Student: The target is a YCII-related domain-containing protein from Cellulomonas.

Target sequence: MSTTTTWTVLLYGDEASWKALDGPALEALDASHRTFVARCAADGHEILASEQLEYAATARVVRRSAGRPAAPTDGPFAETAEQLGGFYLVRTADGVALAQLVAEVLTEDADIRPSVDHSA

Starting nanobody: EVQLQASGGGFVQPGGSLRLSCAASGATYSNYAMGWFRQAPGKEREFVSAILVGYRGLHYYADSVKGRFTISRDNSKNTVYLQMNSLRAEDTATYYCAWSRNPYDLDNYDYWGQGTQVTVSS

Co-folded model of the target and the binder:
């Protein structure tokens, strides 16, 4: 029996590029997520949850400056072109295989890390 | 507890169209699935279509209905529809709406509606 751990798959992309996608390109993006879900089930990667986020401009941002909280401001939080678009939470015995599957099937950039295990 | 009200069944000639509706009430989660199943007399219940809510583009169809049926969800996100086009005699069944709290467990649905009859005959 393989030991499973939980991994967080953080998905990033250029929002301007996402907004510019036409109908067929949007369908291809949607189809890639359908394929990812099916492949996870087939390969024994258990998706526990996901959320697709609204565009970063809808965010409220809180920063600390000199140890003091500033009033919330509008997004984006990150100063880069790529913005967090969503995540999957996945339980798997093989996080390396999960990362390979993300690379093969999804088109977003991804940061894929083991989640801290707080089980009691 | 989720309660499901399915409607829109009826009689139609082969090649015709019907639109089924399923209204959900009760607790709402950001991750869930709603789907359609059907059962003809003397046969096992079979999957027709589902929408999984949690990420974009997660809609699924049985091979037998792909290209003819379209599942959708309204703006309120409380109701799913099944648009059934190019209906065939083989589509005759009681159609059941189903809801699942865990959309990624593709074989488990927690709540079921009472069903609506679809009859396709010449």
């Amino acid at each position: 029996m393989s030991t499973t751990t939980t991994w967080t798959v953080l998905l990033y992309g250029d929002e301007a590029s996402w907004k510019a996608l036409d109908g067929p390109a949007l369908e291809a993006l949607d189809a890639s997520h359908r394929t990812f879900v099916a492949r996870c089930a087939a390969d024994g990667h258990e998706i526990l949850a996901s959320e697709q986020l609204e565009y970063a401009a809808t965010a409220r941002v809180v920063r600390r400056s000199a140890g003091r909280p500033a009033a919330p401001t509008d997004g984006p939080f990150a100063e880069t072109a790529e913005q967090l678009g969503g995540f999957y939470l996945v339980r798997t015995a093989d996080g390396v295989a999960l990362a390979q599957l993300v690379a093969e099937v999804l088109t977003e950039d991804a940061d894929i890390r083991p989640s801290v295990d707080h089980s009691a | 507890e989720v309660q499901l009200q399915a409607s829109g069944g009826g009689f139609v000639q082969p090649g015709g169209s019907l639109r089924l509706s399923c209204a959900a009430s009760g607790a709402t989660y950001s991750n869930y699935a709603m789907g359609w199943f059907r059962q003809a007399p003397g046969k096992e219940r079979e999957f027709v279509s589902a929408i999984l809510v949690g990420y974009r583009g997660l809609h699924y169809y049985a091979d037998s209905v792909k290209g003819r049926f379209t599942i959708s969800r309204d703006n309120s996100k409380n109701t799913v529809y099944l648009q059934m086009n190019s209906l065939r005699a083989e589509d005759t069944a009681t159609y059941y709406c189903a809801w699942s709290r865990n959309p990624y467990d593709l074989d488990n649905y927690d709540y079921w509606g009472q069903g609506t009859q679809v009859t396709v005959s010449s």

The structures and binding effects here are a model's plausible guesses, not measurements.

What does the binder mutation Val53→Thr do?

Tutor: Val53, in CDR2, has no lasting target contact. Predicted affinity is about the same. Threonine makes none either, and although neighboring hydrogen bonds rearrange, the starting design remains the parent.

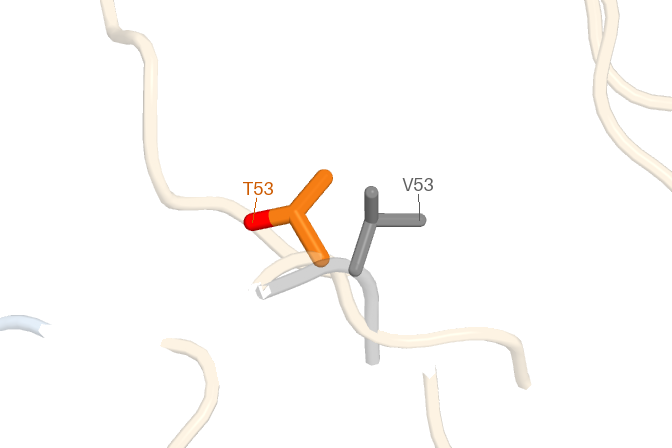
Val53→Thr, with the old side chain gray and the new one orange; target residues, blue in close-ups, are too distant to appear. The close-ups each come from a single predicted structure, whose polar contacts are dashed; only those that persist from model to model count as bonds in the text.

Student: What about Asn31→Lys with Tyr55→Arg?

Tutor: Asn31, in CDR1, hydrogen-bonds to the target's Glu51 and Ser50 backbone. Tyr55, in CDR2, lies against target Leu11, His33, Glu51, Gln52, Gly86, Phe87 and Tyr88. Computed binding drops sharply, and no reliable pose emerges. Arginine may suit that largely uncharged surface poorly, but either mutation could be responsible.

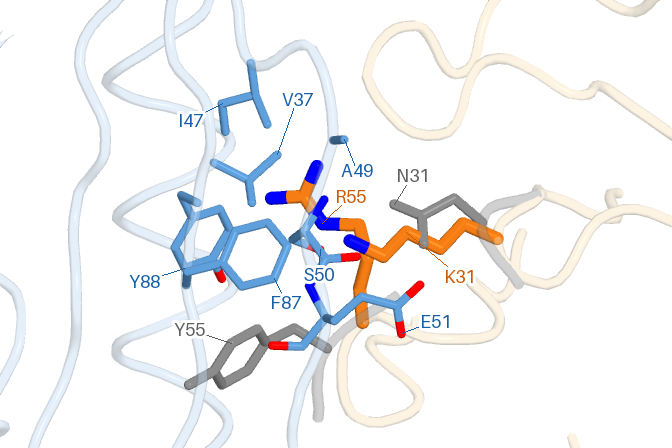
Asn31→Lys and Tyr55→Arg overlaid on the parent's pose, near target Ser50, Glu51 and Tyr88.

Student: And Tyr55→Gln alone?

Tutor: This replaces the ring lying against the target's strands. The calculation strongly disfavors it and cannot place the binder with confidence. A flexible amide probably cannot replace that broad aromatic surface.

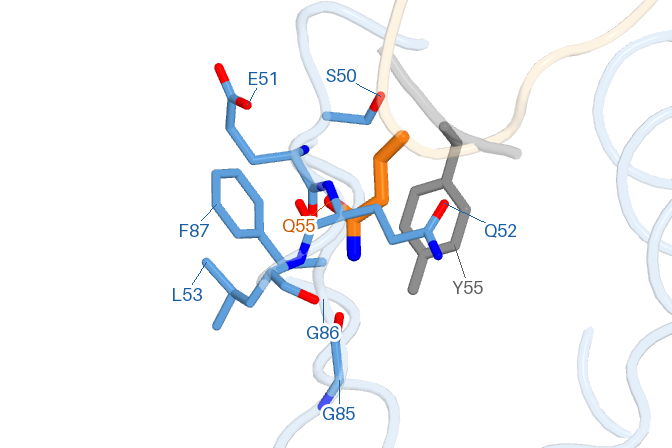
Tyr55→Gln overlaid on the parent's pose, near target Glu51, Gln52 and Gly86.

Student: How do Leu58→Pro and Tyr104→Asn fare?

Tutor: Leu58, in CDR2, touches the target helix at His33, Arg34 and Val37. Tyr104, in CDR3, covers target Val37, Ile47, Ala49 and Ser50, hydrogen-bonding to that serine. Predicted affinity is far lower, with no dependable pose. Both mutations plausibly cost packing, though their effects cannot be separated.

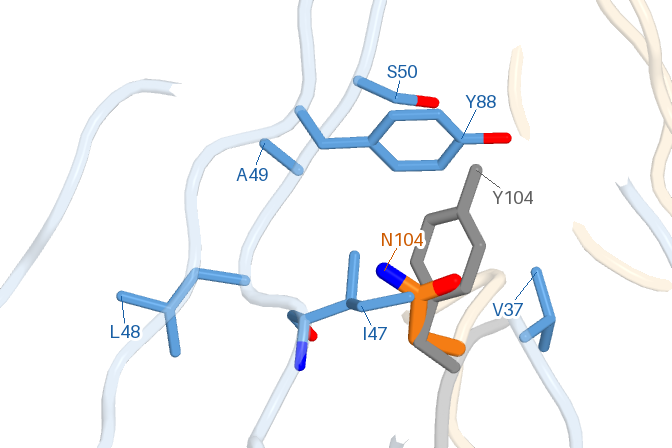
Tyr104→Asn overlaid on the parent's pose, near target Val37, Ile47 and Ser50.

Student: What happens with Tyr55→His?

Tutor: The tyrosine touching target Leu11 and Tyr88 gives way to another aromatic residue. This variant is predicted to bind much more weakly, and its placement is uncertain. Aromaticity alone seems insufficient, as histidine is smaller and more polar.

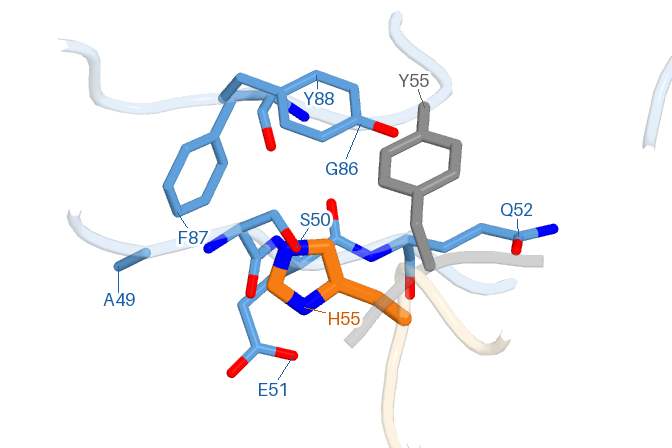
Tyr55→His overlaid on the parent's pose, near target Gln52, Phe87 and Tyr88.

Student: And Arg56→Met with Tyr104→Asp?

Tutor: Arg56, in CDR2, forms a salt bridge with target Asp30 and touches Leu29, His33 and Gln52, while Tyr104 covers the target's Val37 and Ile47. Computed binding falls steeply, leaving no trustworthy pose. Removing a charge pair and putting an acid on a nonpolar patch could both contribute.

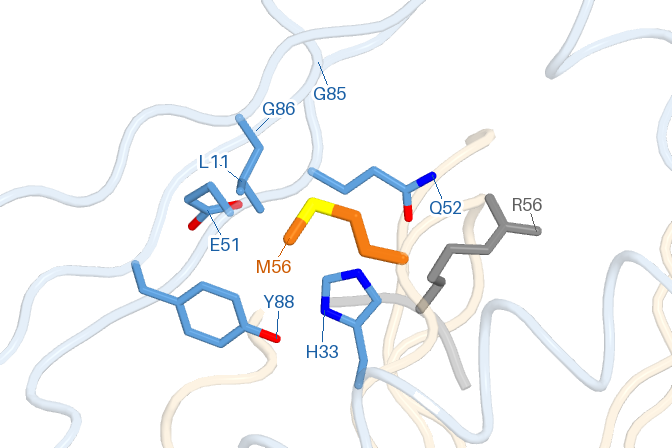
Arg56→Met, with target residues including His33, Glu51 and Gln52.

Student: What does Gly57→Ile do?

Tutor: Gly57, in CDR2, hydrogen-bonds through its backbone to target Arg34. The mutation is favored by the calculation, giving a new parent. Isoleucine only grazes target Asp30, but its neighbors adjust. Binder Gly54 and Arg56 lose backbone hydrogen bonds, while Tyr55 gains one to target Ser50. Leu58 now reaches target Asp30, and Tyr104 reaches target Tyr88. Replacing a flexible glycine may settle the loop into a better fit.

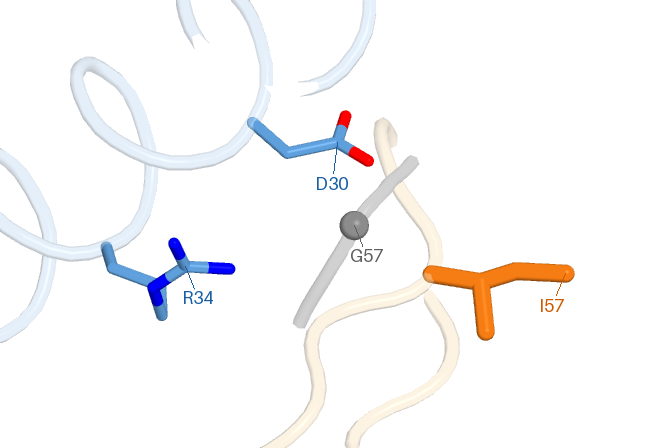
Gly57→Ile beside target Asp30 and Arg34.

Student: On that parent, what about Gly54→Asn with Leu106→Pro?

Tutor: Gly54, in CDR2, brushes target Ser50 and Gln52; Leu106, in CDR3, has no stable contact. Predicted affinity is much lower. Asparagine skims target Ser50 and Tyr88, proline makes no lasting contact, and binder Tyr104 loses target Val37 and Tyr88. Crowding at 54 or a proline-distorted CDR3 could explain this.

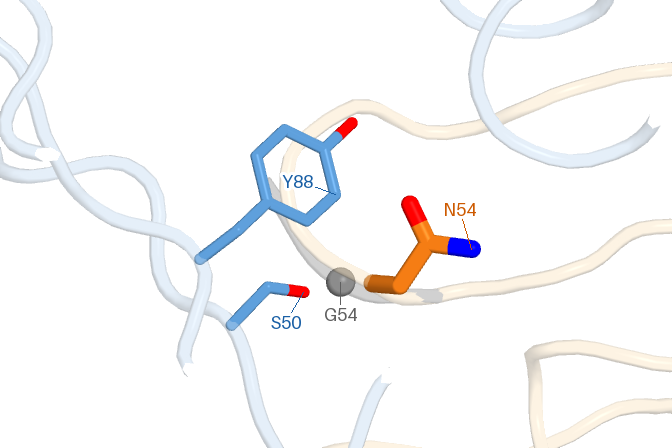
Gly54→Asn beside target Ser50 and Tyr88.

Student: And a round with Arg101→Lys and Asp107→Gly?

Tutor: Neither CDR3 residue consistently touches the target. Computed binding goes up, and both mutations join the parent. The new residues also lack steady contacts, but binder Leu106 now rests on target Val37. The benefit may come through loop shape, and neither mutation can be credited alone.

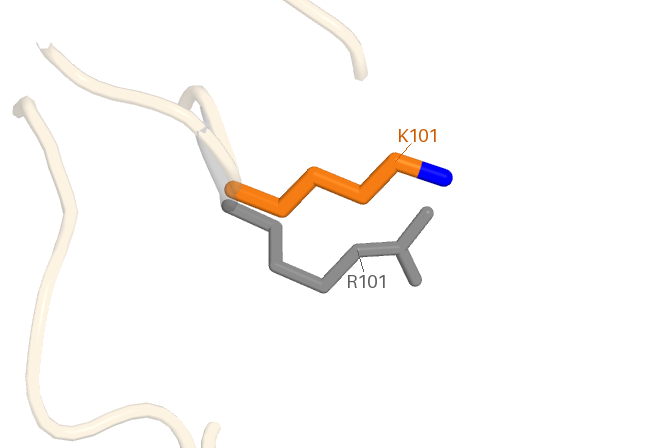
Arg101→Lys, with no target residue near enough to draw.

Student: How does Gly54→Ile fare?

Tutor: The glycine lightly touches target Ser50 and Gln52. The variant is predicted to bind more weakly. Isoleucine grazes target Val37, Ser50 and Tyr88, while binder Tyr104 shifts from target Val37 toward Ala49. Tyr55 also loses a hydrogen bond that it makes to target Glu108 in this parent. As with asparagine, a side chain here may displace Tyr104.

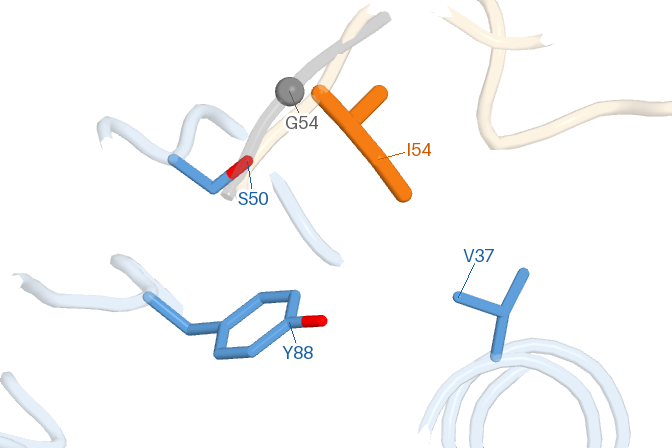
Gly54→Ile beside target Val37, Ser50 and Tyr88.

Student: What about Ser30→Ala with Tyr104→Leu?

Tutor: Ser30, in CDR1, hydrogen-bonds to target Glu51. Tyr104 now spans target Val37, Ile47, Ser50 and Tyr88. The pair is heavily disfavored by the calculation. Alanine cannot keep the hydrogen bond, leucine retains only target Ile47, and binder Leu106 leaves target Val37. Both polar and packing losses probably matter.

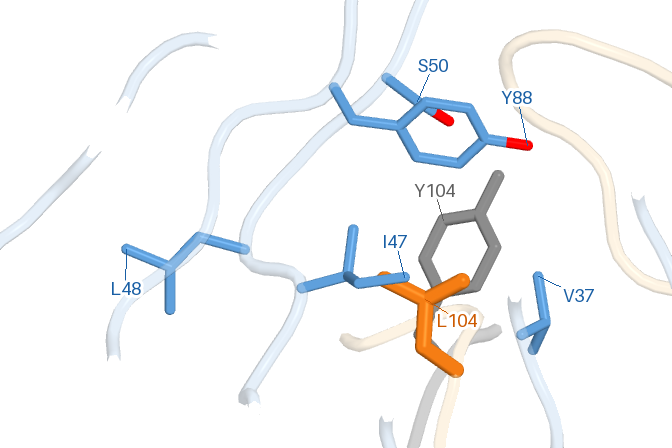
Tyr104→Leu near target Val37, Ile47, Ser50 and Tyr88.

Student: And Arg56→Ala?

Tutor: The arginine lies along target Leu29 and His33 and pairs with Asp30. Computed binding goes far down. Alanine scarcely reaches Asp30, and binder Tyr55 loses its bond to target Glu108. This round isolates position 56, suggesting that the helix rewards arginine's length, its charge or both.

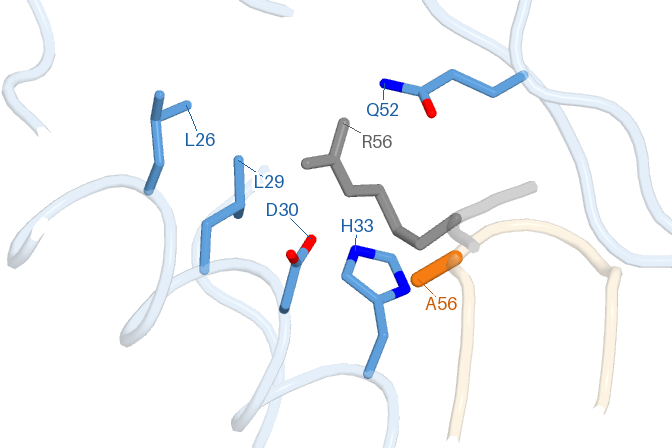
Arg56→Ala near target Leu29, Asp30 and His33.

Student: What do Pro103→Thr and Tyr104→Asp do together?

Tutor: Pro103, in CDR3, has no persistent contact, while Tyr104 covers the patch around target Ile47. Predicted affinity is far lower. Threonine brushes target Val37 and Ile47. Aspartate still touches Ile47 but sits near target Glu46, so repulsion may compound the loss of the ring. Removing proline could also loosen the loop.

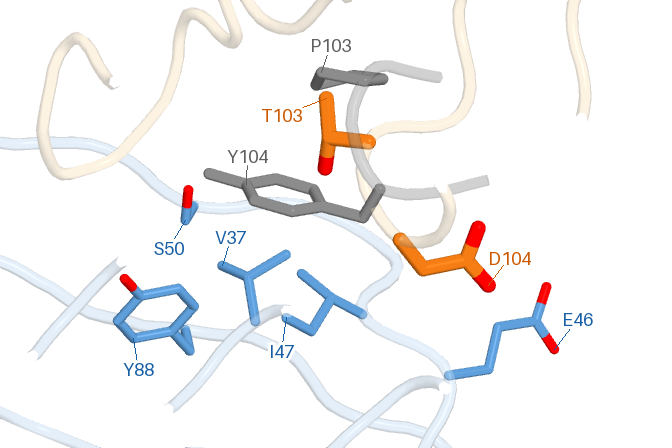
Pro103→Thr and Tyr104→Asp near target Val37, Glu46 and Ile47.

Student: What about Tyr104→His?

Tutor: The tyrosine hydrogen-bonds to target Ser50 amid Val37, Ile47 and Tyr88. The variant is predicted to bind far more weakly. Histidine keeps that bond and touches target Ile47 and Ala49, but misses Val37 and Tyr88. Binder Ser30 loses its hydrogen bond, and Leu106 its packing. The larger ring's coverage therefore seems to matter beyond the bond to Ser50.

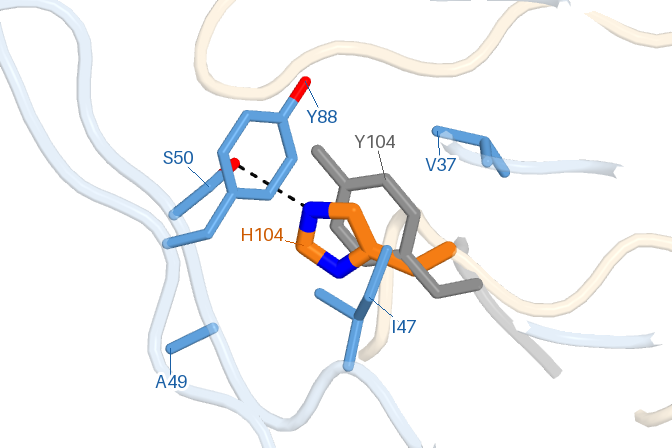
Tyr104→His near target Ile47, Ala49 and Ser50.

Student: And Tyr55→Glu with Leu58→Ile?

Tutor: Tyr55 sits against the target's strands and bonds to its Glu108; Leu58 rests on target Asp30, His33 and Arg34. The calculation strongly disfavors the pair and yields no reliable pose. Glutamate may be repelled by target Glu51 and Glu108, while isoleucine's share is unknown.

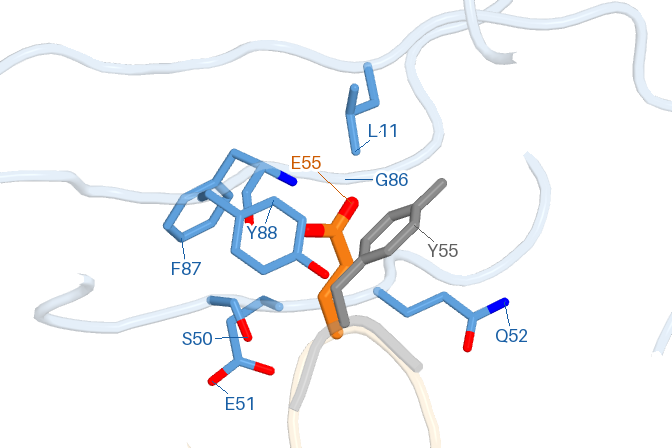
Tyr55→Glu overlaid on the parent's pose, near target Leu11, Glu51 and Tyr88.

Student: How does Leu58→Met fare?

Tutor: The leucine meets the target helix at Asp30, His33 and Arg34. Computed binding goes down sharply. Methionine touches target Arg34 and Val37 instead, and binder Tyr55 gains some packing but loses its bond to target Glu108. Leucine's particular shape seems to count, beyond its hydrophobicity.

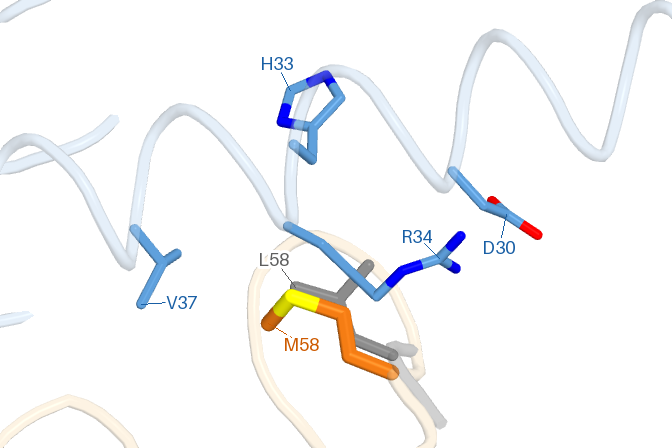
Leu58→Met beside target Asp30, His33, Arg34 and Val37.

Student: Which design comes out best overall?

Tutor: The one carrying Gly57→Ile, Arg101→Lys and Asp107→Gly. It is predicted to bind far more tightly than the starting nanobody, with a confidently modelled interface.

Its sequence: EVQLQASGGGFVQPGGSLRLSCAASGATYSNYAMGWFRQAPGKEREFVSAILVGYRILHYYADSVKGRFTISRDNSKNTVYLQMNSLRAEDTATYYCAWSKNPYDLGNYDYWGQGTQVTVSS

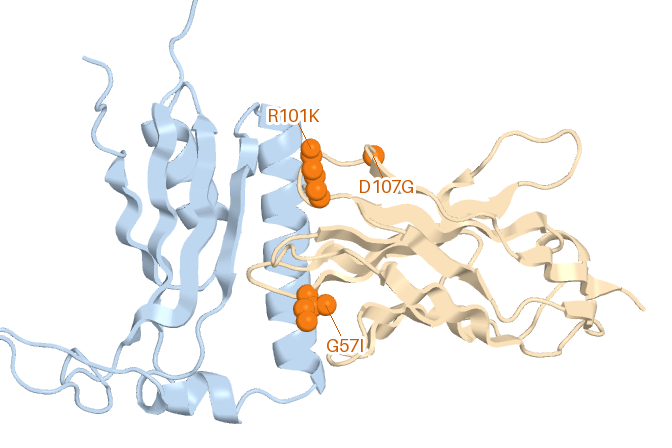
The final complex, with the target pale blue, the binder pale orange and the mutated side chains as orange spheres.

Student: So what does this target want from a binder?

Tutor: The predictions favor two large aromatic side chains that can also hydrogen-bond: Tyr55 against the target's strands, and Tyr104 across its Val37, Ile47, Ser50 and Tyr88. Along the target helix, they favor long, positive Arg56 at Asp30 and branched Leu58 at His33 and Arg34. Binder Ser30 and Asn31 add hydrogen bonds, while Tyr60 and Leu106 add packing.

The computed gains come from positions with little direct contact, presumably by adjusting the loops that present these residues. The predictions argue against shrinking either tyrosine or making it acidic, trimming Arg56, reshaping Leu58, or adding bulk at Gly54.